Scientist: The target is the C-terminal domain of a translation elongation factor, EF-Tu/EF1A, from Hymenobacter, and the binder is a minibinder of 79 residues.
Target sequence: MKNSETKRLELDFTCSLPEVRLRPGLRTSVWAEDAPEYCTPCEFQQVAGSSAPVRVKVVVLDPDDRITERYVHATFYFGHPGRIVGYGQLVALVGEED
Starting design: NPPTVPELVGNLFFAAAKGEEEEYLKEAKEYLKGEEDVEEFIKDLKGLIKYLPKGSKARKKLEKALKEIEEYLKEVKSQ
How does the starting design sit on the target?

Colleague: Two of its helices do most of the touching. On helix 1, the binder's Phe13 and Phe14 lie over target strand residues, among them Ser29, Thr40, Pro41 and Cys42, while Pro6 sits nearer the target's Leu17, Val20 and Arg83. On helix 3, Glu40 and Asp44 both pair with the target's Arg83, Leu48 rests on His80, and Tyr51 sits among Trp31, Pro36, Cys39 and Pro81. All of this is modelled: the structures are computed, and every shift in binding we discuss is a forecast, not a measurement.

Scientist: Take L48E first. Leu48 is on the binder's helix 3, where it rests against the target's His80. Is this replacement a gain or a loss for binding, in your view?

Colleague: Seemingly a loss, and a large one by the predictions, so Leu48 stays. The model finds no pose it trusts with Glu48, so there are no new contacts to read. The likely reason is that a charged side chain takes the place of a greasy one at a spot where the binder was making nonpolar contact.

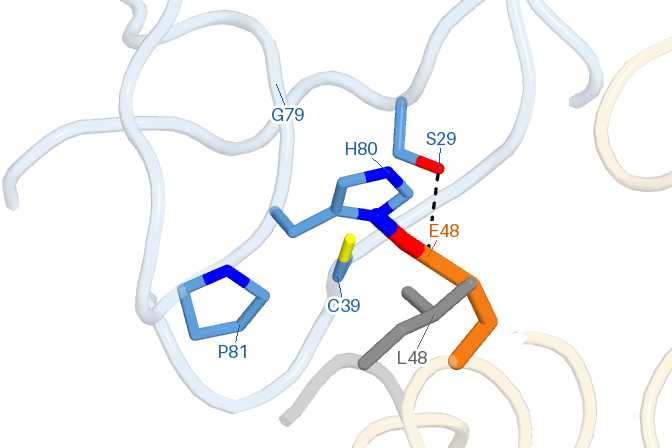
Close-up of L48E, with the old side chain in gray, the new one in orange and the target's Ser29, Cys39, Gly79, His80 and Pro81 in blue. Only one of the repeated predictions is pictured each time, with dashes for its possible hydrogen bonds; the text goes by what most predictions agree on, which may be fewer bonds.

Scientist: One turn earlier on the same helix is Asp44, which touches the target's His80 and Arg83 and forms a salt bridge with that arginine. The candidate is D44E. Is it correct to say that it outperforms the working design in binding the target?

Colleague: Incorrect; it is predicted to underperform by a wide margin, and Asp44 is kept. Again the model gives no reliable pose. Glutamate carries the same negative charge, so charge alone can't be the issue. The extra length is the probable culprit.

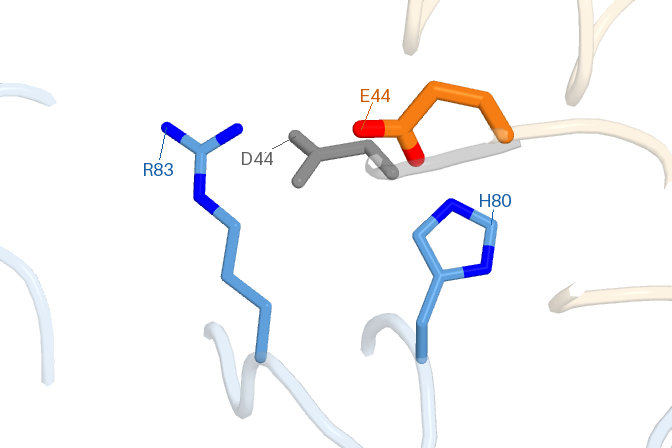
Close-up of D44E, with the target's His80 and Arg83 drawn.

Scientist: Now helix 1. Phe14 covers the target's Arg27, Pro41, Cys42 and Glu43. Does F14W improve binding, or is it a liability?

Colleague: It improves binding, according to the predictions, and the working design now carries Trp14. The tryptophan keeps all four of those contacts and adds the target's Leu61. A larger aromatic surface that reaches one more nonpolar residue is a reasonable explanation.

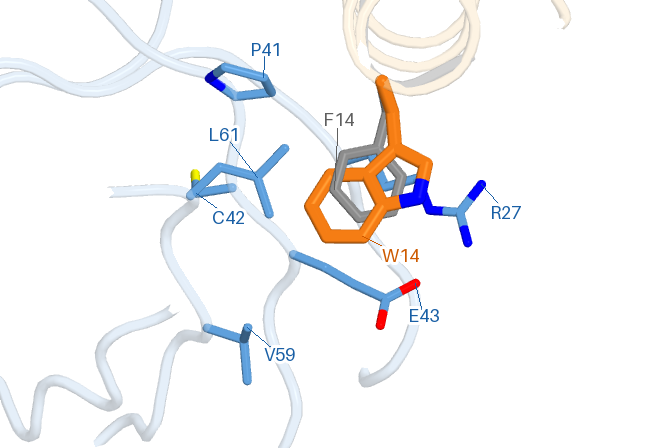
Close-up of F14W, with the target's Arg27, Pro41, Cys42, Glu43, Val59 and Leu61 drawn.

Scientist: Gly10 is on the same helix and only grazes the target's Arg27 and Thr28. Would you call G10F a gain or a loss?

Colleague: Seemingly a loss, with a steep predicted drop, so the glycine remains. No dependable pose comes out of the model. Glycine has no side chain, and my inference is that there is little room here for a bulky ring.

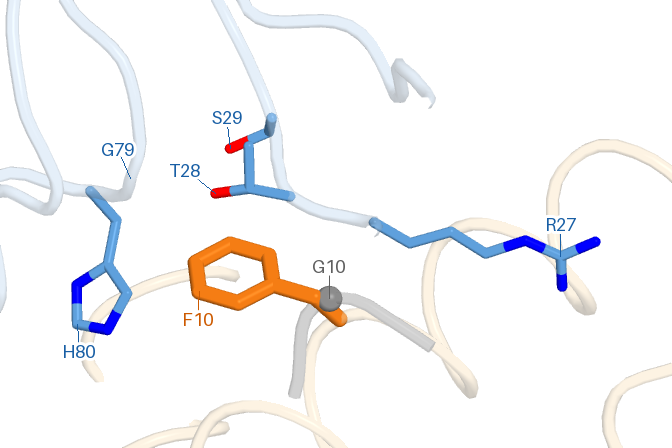
Close-up of G10F, with the target's Arg27, Thr28, Ser29, Gly79 and His80 drawn.

Scientist: Back to Leu48 on helix 3, beside the target's His80. This candidate is L48F, which stays nonpolar but is larger. Is it correct to say that it outperforms the working design?

Colleague: Incorrect; it is expected to underperform, though less severely than the glutamate did. Leu48 stays again. Phe48 still meets His80 and adds the target's Ser29, but the binder's neighbouring Asp44 loses its contact with His80. Perhaps the bigger ring crowds that neighbour.

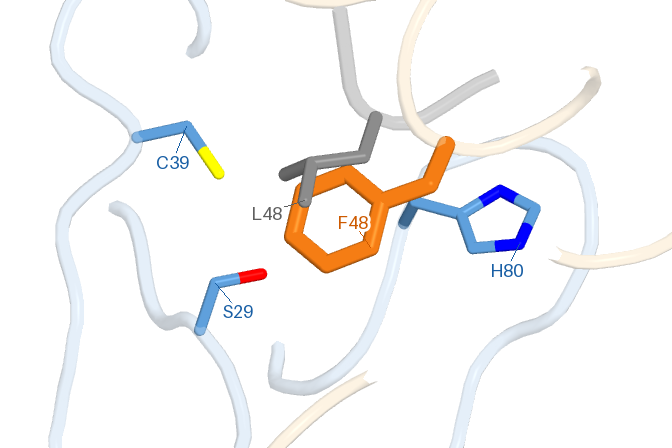
Close-up of L48F, with the target's Ser29, Cys39 and His80 drawn.

Scientist: Glu40, also on helix 3, has a salt bridge with the target's Arg83 but lies close to the target's Glu19, a like charge. E40R reverses its sign. Does that improve binding, or is it a liability?

Colleague: Neither; the predictions call it neutral, and the working design keeps Glu40. Arg40 gives up the salt bridge and now sits near Arg83 with the same charge. That ought to cost something, but the repulsion from Glu19 goes too, and the two effects may roughly cancel.

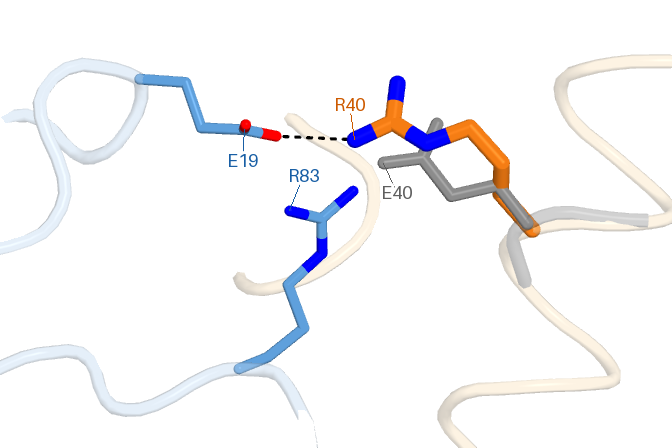
Close-up of E40R, with the target's Glu19 and Arg83 drawn.

Scientist: Phe13 on helix 1 lies against the target's Ser29, Cys39, Thr40 and Pro41. F13Y adds a hydroxyl to the ring. A gain or a loss?

Colleague: Seemingly neither; a wash in the predictions, so Phe13 is retained. The tyrosine side chain makes a hydrogen bond to the backbone of the target's Cys39 and still covers Ser29, Thr40 and Pro41. Elsewhere, the binder's Asn11 picks up the target's Arg27. The new polar contact probably just offsets the cost of burying a hydroxyl.

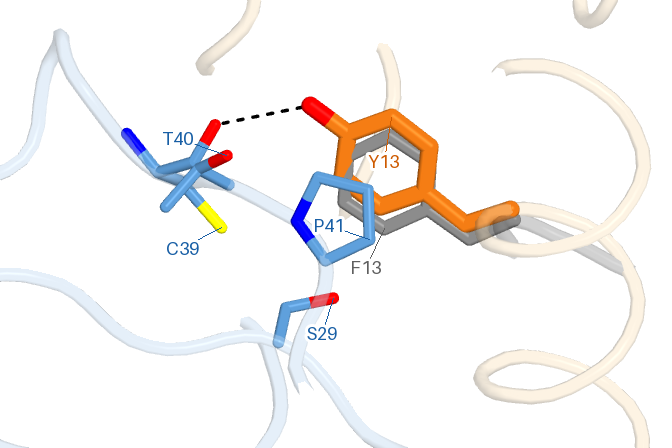
Close-up of F13Y, with the target's Ser29, Cys39, Thr40 and Pro41 drawn.

Scientist: Gly47 is on helix 3, just skimming the target's His80 and Pro81. The candidate is G47D. Is it correct to say that it outperforms the working design?

Colleague: Correct; it is predicted to outperform it, by a clear but not dramatic step. Asp47 joins Trp14 in the working design. It now rests on the target's Pro81, which is a modest change. The contacts alone don't really explain the gain.

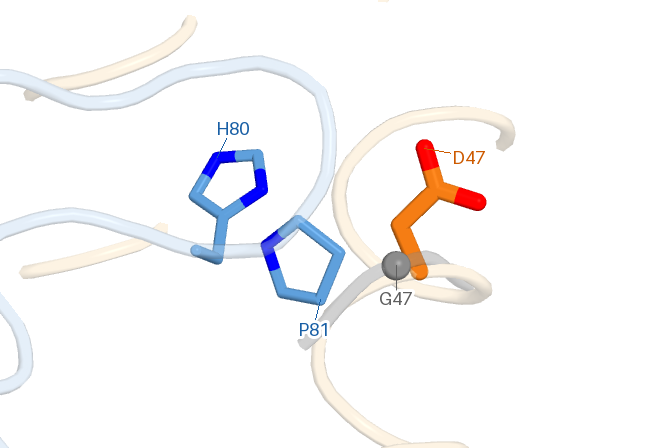
Close-up of G47D, with the target's His80 and Pro81 drawn.

Scientist: Further along helix 3, Tyr51 sits among the target's Trp31, Pro36, Cys39 and Pro81. Y51F removes only the hydroxyl. Does it improve binding, or is it a liability?

Colleague: It improves binding, and the predicted step is large. Phe51 is carried forward with Trp14 and Asp47. It touches the same four target residues as before, so the contact list shows no difference. One inference is that the hydroxyl was sitting in mostly nonpolar surroundings with no hydrogen bond to repay it.

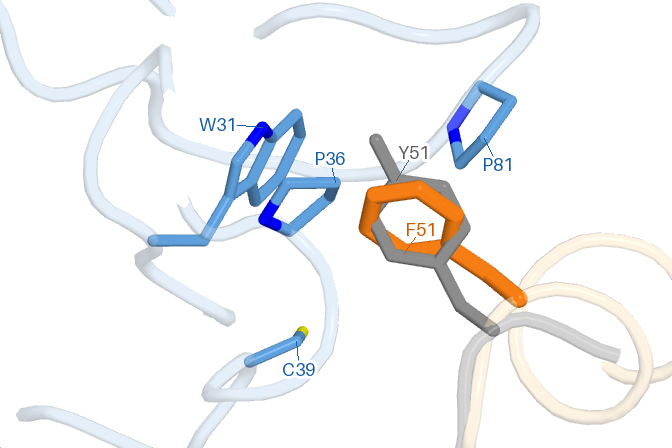
Close-up of Y51F, with the target's Trp31, Pro36, Cys39 and Pro81 drawn.

Scientist: Near the start of helix 1, Pro6 now touches the target's Leu17, Glu19, Val20 and Arg83. Is P6L a gain or a loss, in your view?

Colleague: Seemingly neither; the model puts it level with the working design, which keeps its proline. Leu6 holds on to Arg83 and gains the target's Val85, but lets go of Leu17, Glu19 and Val20. Meanwhile the binder's Glu7 forms a salt bridge with the target's Arg21, and Glu40 is no longer close to Glu19. One set of contacts seems to have been traded for another.

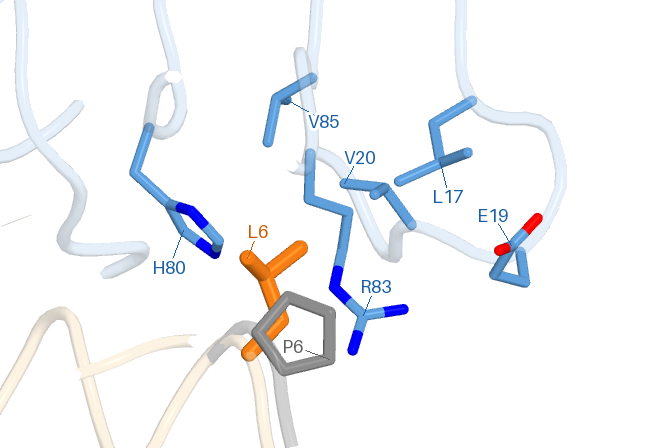
Close-up of P6L, with the target's Leu17, Glu19, Val20, His80, Arg83 and Val85 drawn.

Scientist: G10F comes up again, this time with Trp14, Asp47 and Phe51 in place. Gly10 still only brushes the target's Arg27 and Thr28. Is it correct to say that the replacement outperforms this working design?

Colleague: Incorrect; it is again forecast to fall far short, and Gly10 stays. This time there is a pose to read. Phe10 reaches the target's Thr28, Gly79, His80 and Val85, but the binder's Pro6 loses Leu17 and Val20, and Glu7 loses Leu26. The ring finds partners, apparently by pushing the start of the helix off its own.

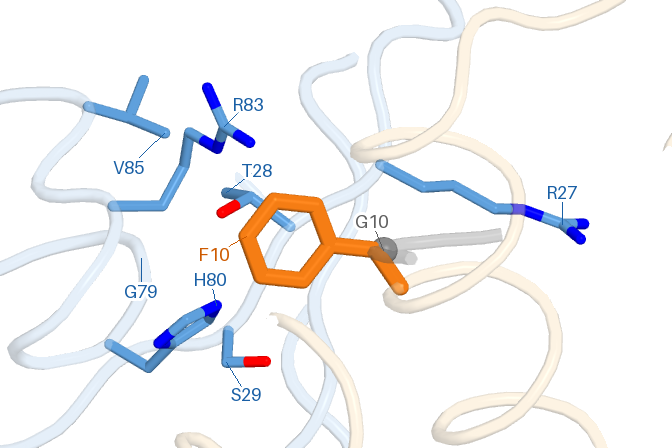
Close-up of G10F in the later working design, with the target's Arg27, Thr28, Ser29, Gly79, His80, Arg83 and Val85 drawn.

Scientist: Next door, Asn11 lies against the target's Arg27. Does N11Y improve binding, or is it a liability?

Colleague: Neither; it is predicted to be neutral, and Asn11 is kept. That is despite a richer set of contacts: Tyr11 hydrogen-bonds to the target's Arg23 and to the backbone of Gly25, and covers Leu26 and Arg27. Pro6 loses Val20 while Glu7 gains it, and Glu40 moves away from Glu19. Nothing in those contacts says why the additions bring no predicted benefit.

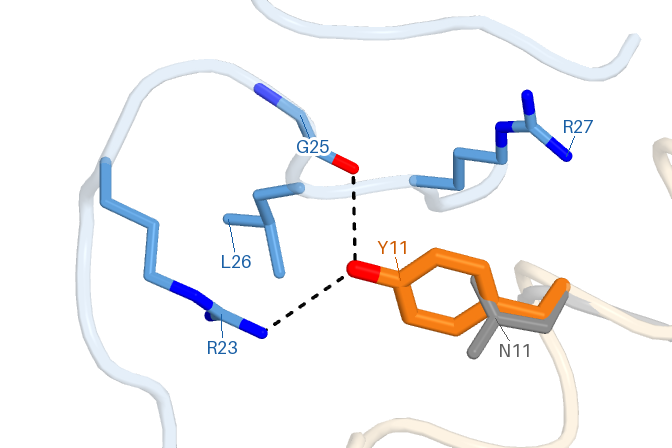
Close-up of N11Y, with the target's Arg23, Gly25, Leu26 and Arg27 drawn.

Scientist: Lys18, further down helix 1, leans on the target's Leu61 in the working design. Would K18Y be a gain or a loss?

Colleague: Seemingly neither; computed binding is about the same, so the lysine remains. Tyr18 only skims Leu61, and the binder's Glu7 loses its contact with Leu26. Swapping a charged chain for an aromatic one matters little here, probably because this position makes so little contact either way.

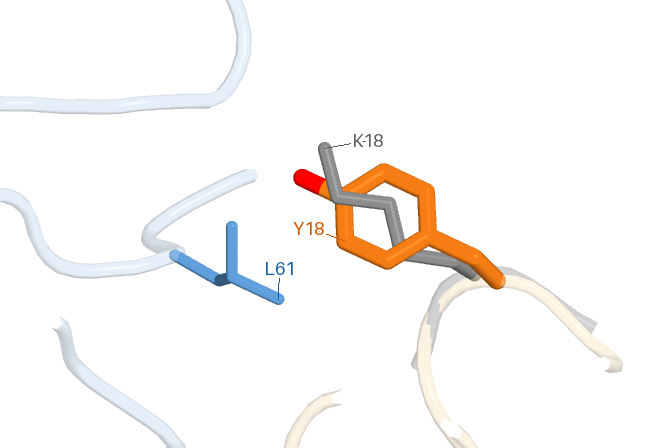
Close-up of K18Y, with the target's Leu61 drawn.

Scientist: Gly10 once more, with its light touch on the target's Arg27 and Thr28. G10T brings in a much smaller side chain than phenylalanine. Is it correct to say that it outperforms the working design?

Colleague: Incorrect; the model has it underperforming badly, and the glycine is kept. No trustworthy pose emerges. Since threonine is far smaller than phenylalanine, the space at this position looks tight indeed.

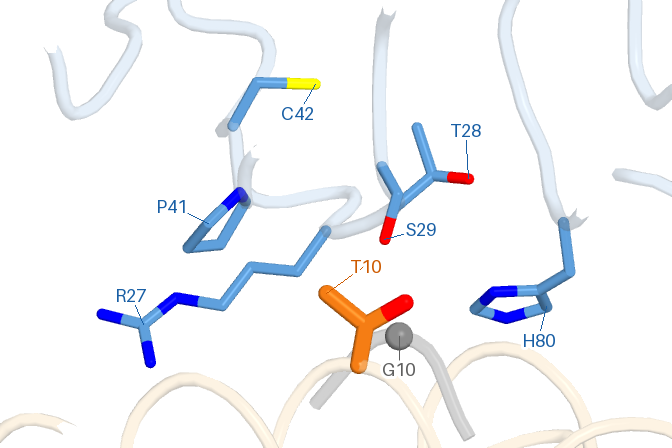
Close-up of G10T, with the target's Arg27, Thr28, Ser29, Pro41, Cys42 and His80 drawn.

Scientist: Asp44 still touches the target's His80 and holds its salt bridge with Arg83. D44K reverses the charge. Does it improve binding, or is it a liability?

Colleague: It's a liability, and a severe one in the predictions, so Asp44 stays. The binder shifts in the model, and Lys44 keeps no lasting contact with the target. Pro6 also loses Leu17 and Val20, and Glu40 is no longer near Glu19. Placing a positive charge where the binder had been pairing with an arginine is the likely cause.

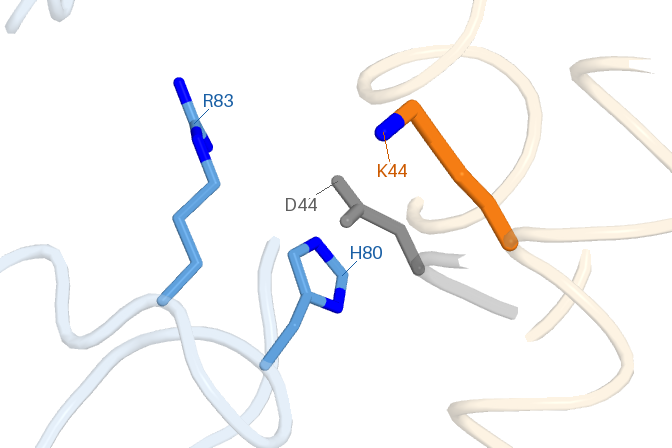
Close-up of D44K, with the target's His80 and Arg83 drawn.

Scientist: Glu40 has the other salt bridge to the target's Arg83, with the target's Glu19 still close by. E40Q removes the charge without reversing it. A gain or a loss?

Colleague: Seemingly neither; the predictions show no real difference, and Glu40 is retained. Gln40 only grazes Arg83. At the far end of the binder, the backbone of Asn1 hydrogen-bonds to the target's Arg21, and Glu7 forms a salt bridge with that same arginine. As with the arginine tried here, losing the pairing with Arg83 may be balanced by relief from Glu19.

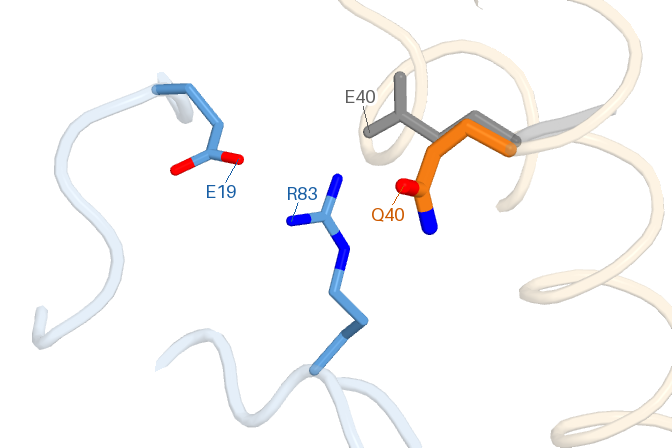
Close-up of E40Q, with the target's Glu19 and Arg83 drawn.

Scientist: Trp14 now covers the target's Arg27, Pro41, Cys42, Glu43 and Leu61. The candidate is W14K. Is it correct to say that it outperforms the working design?

Colleague: Incorrect; it is predicted to do far worse, and Trp14 stays. The model offers no pose worth trusting. Lysine gives up the broad aromatic surface and brings a positive charge to a site that includes the target's Arg27, which probably accounts for the drop.

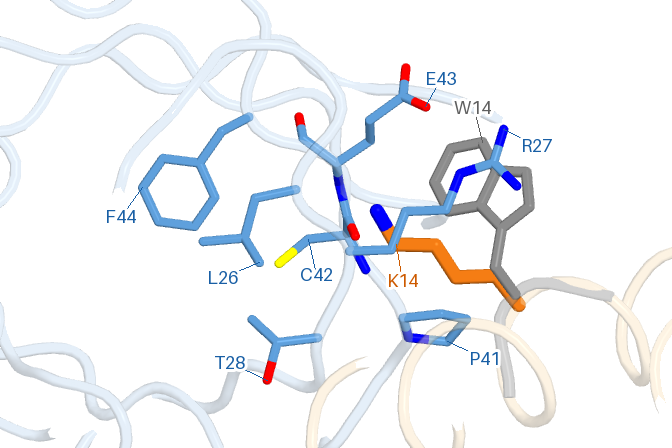
Close-up of W14K, laid onto the earlier design's pose, with the target's Leu26, Arg27, Thr28, Pro41, Cys42, Glu43 and Phe44 drawn.

Scientist: G10S puts a very small polar side chain where Gly10 just brushes the target's Arg27 and Thr28. Does it improve binding, or is it a liability?

Colleague: It's a liability, with a large predicted loss, so glycine holds its place. Ser10 makes fuller contact with Arg27 and Thr28, yet Pro6 loses Leu17 and Val20, and Glu40 is no longer close to Glu19. Even this small addition seems to be too much for the space.

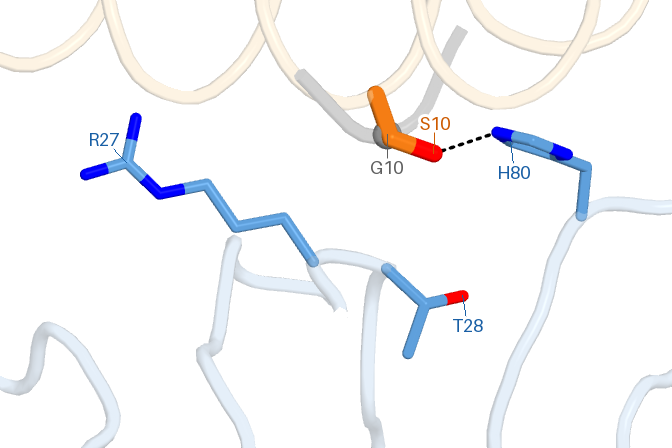
Close-up of G10S, with the target's Arg27, Thr28 and His80 drawn.

Scientist: Where does that leave the working design?

Colleague: It ends as the starting design plus F14W, G47D and Y51F, and its predicted binding is far stronger than the start's. Whether it binds in reality is unknown.
Final design: NPPTVPELVGNLFWAAAKGEEEEYLKEAKEYLKGEEDVEEFIKDLKDLIKFLPKGSKARKKLEKALKEIEEYLKEVKSQ

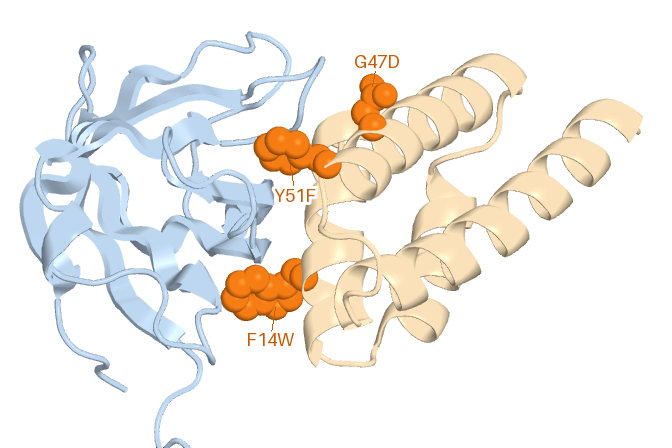
The whole final complex, with the target in pale blue, the binder in pale orange and the side chains that differ from the start shown as orange spheres.

Scientist: So what does this target want from a binder?

Colleague: The predictions favor broad, nonpolar contact from two helices, with one well-placed negative charge. At position 14, they favor a large aromatic: tryptophan over phenylalanine, and either over lysine, against the target's Pro41, Cys42 and Leu61. At position 51, they favor phenylalanine over tyrosine among Trp31, Pro36, Cys39 and Pro81. At position 48, leucine suits the spot by His80 better than a charged glutamate or a larger phenylalanine.

Position 44 wants aspartate specifically, facing Arg83 and His80. Both the longer glutamate and the oppositely charged lysine are predicted to be costly. Position 40 faces the same arginine but is forgiving, so a salt bridge in the model isn't proof that a residue matters. Position 47 favors aspartate over glycine, for reasons the contacts leave open.

The thing to avoid is any side chain at position 10. Phenylalanine, threonine and serine all fare far worse than glycine there, even when they gain contacts of their own. Positions 6, 11, 13 and 18 each accept the one replacement tried without a clear predicted change, which makes them reasonable places to vary for other purposes. New contacts deserve some caution too: N11Y adds several for no predicted gain, while Y51F adds none and brings a large one.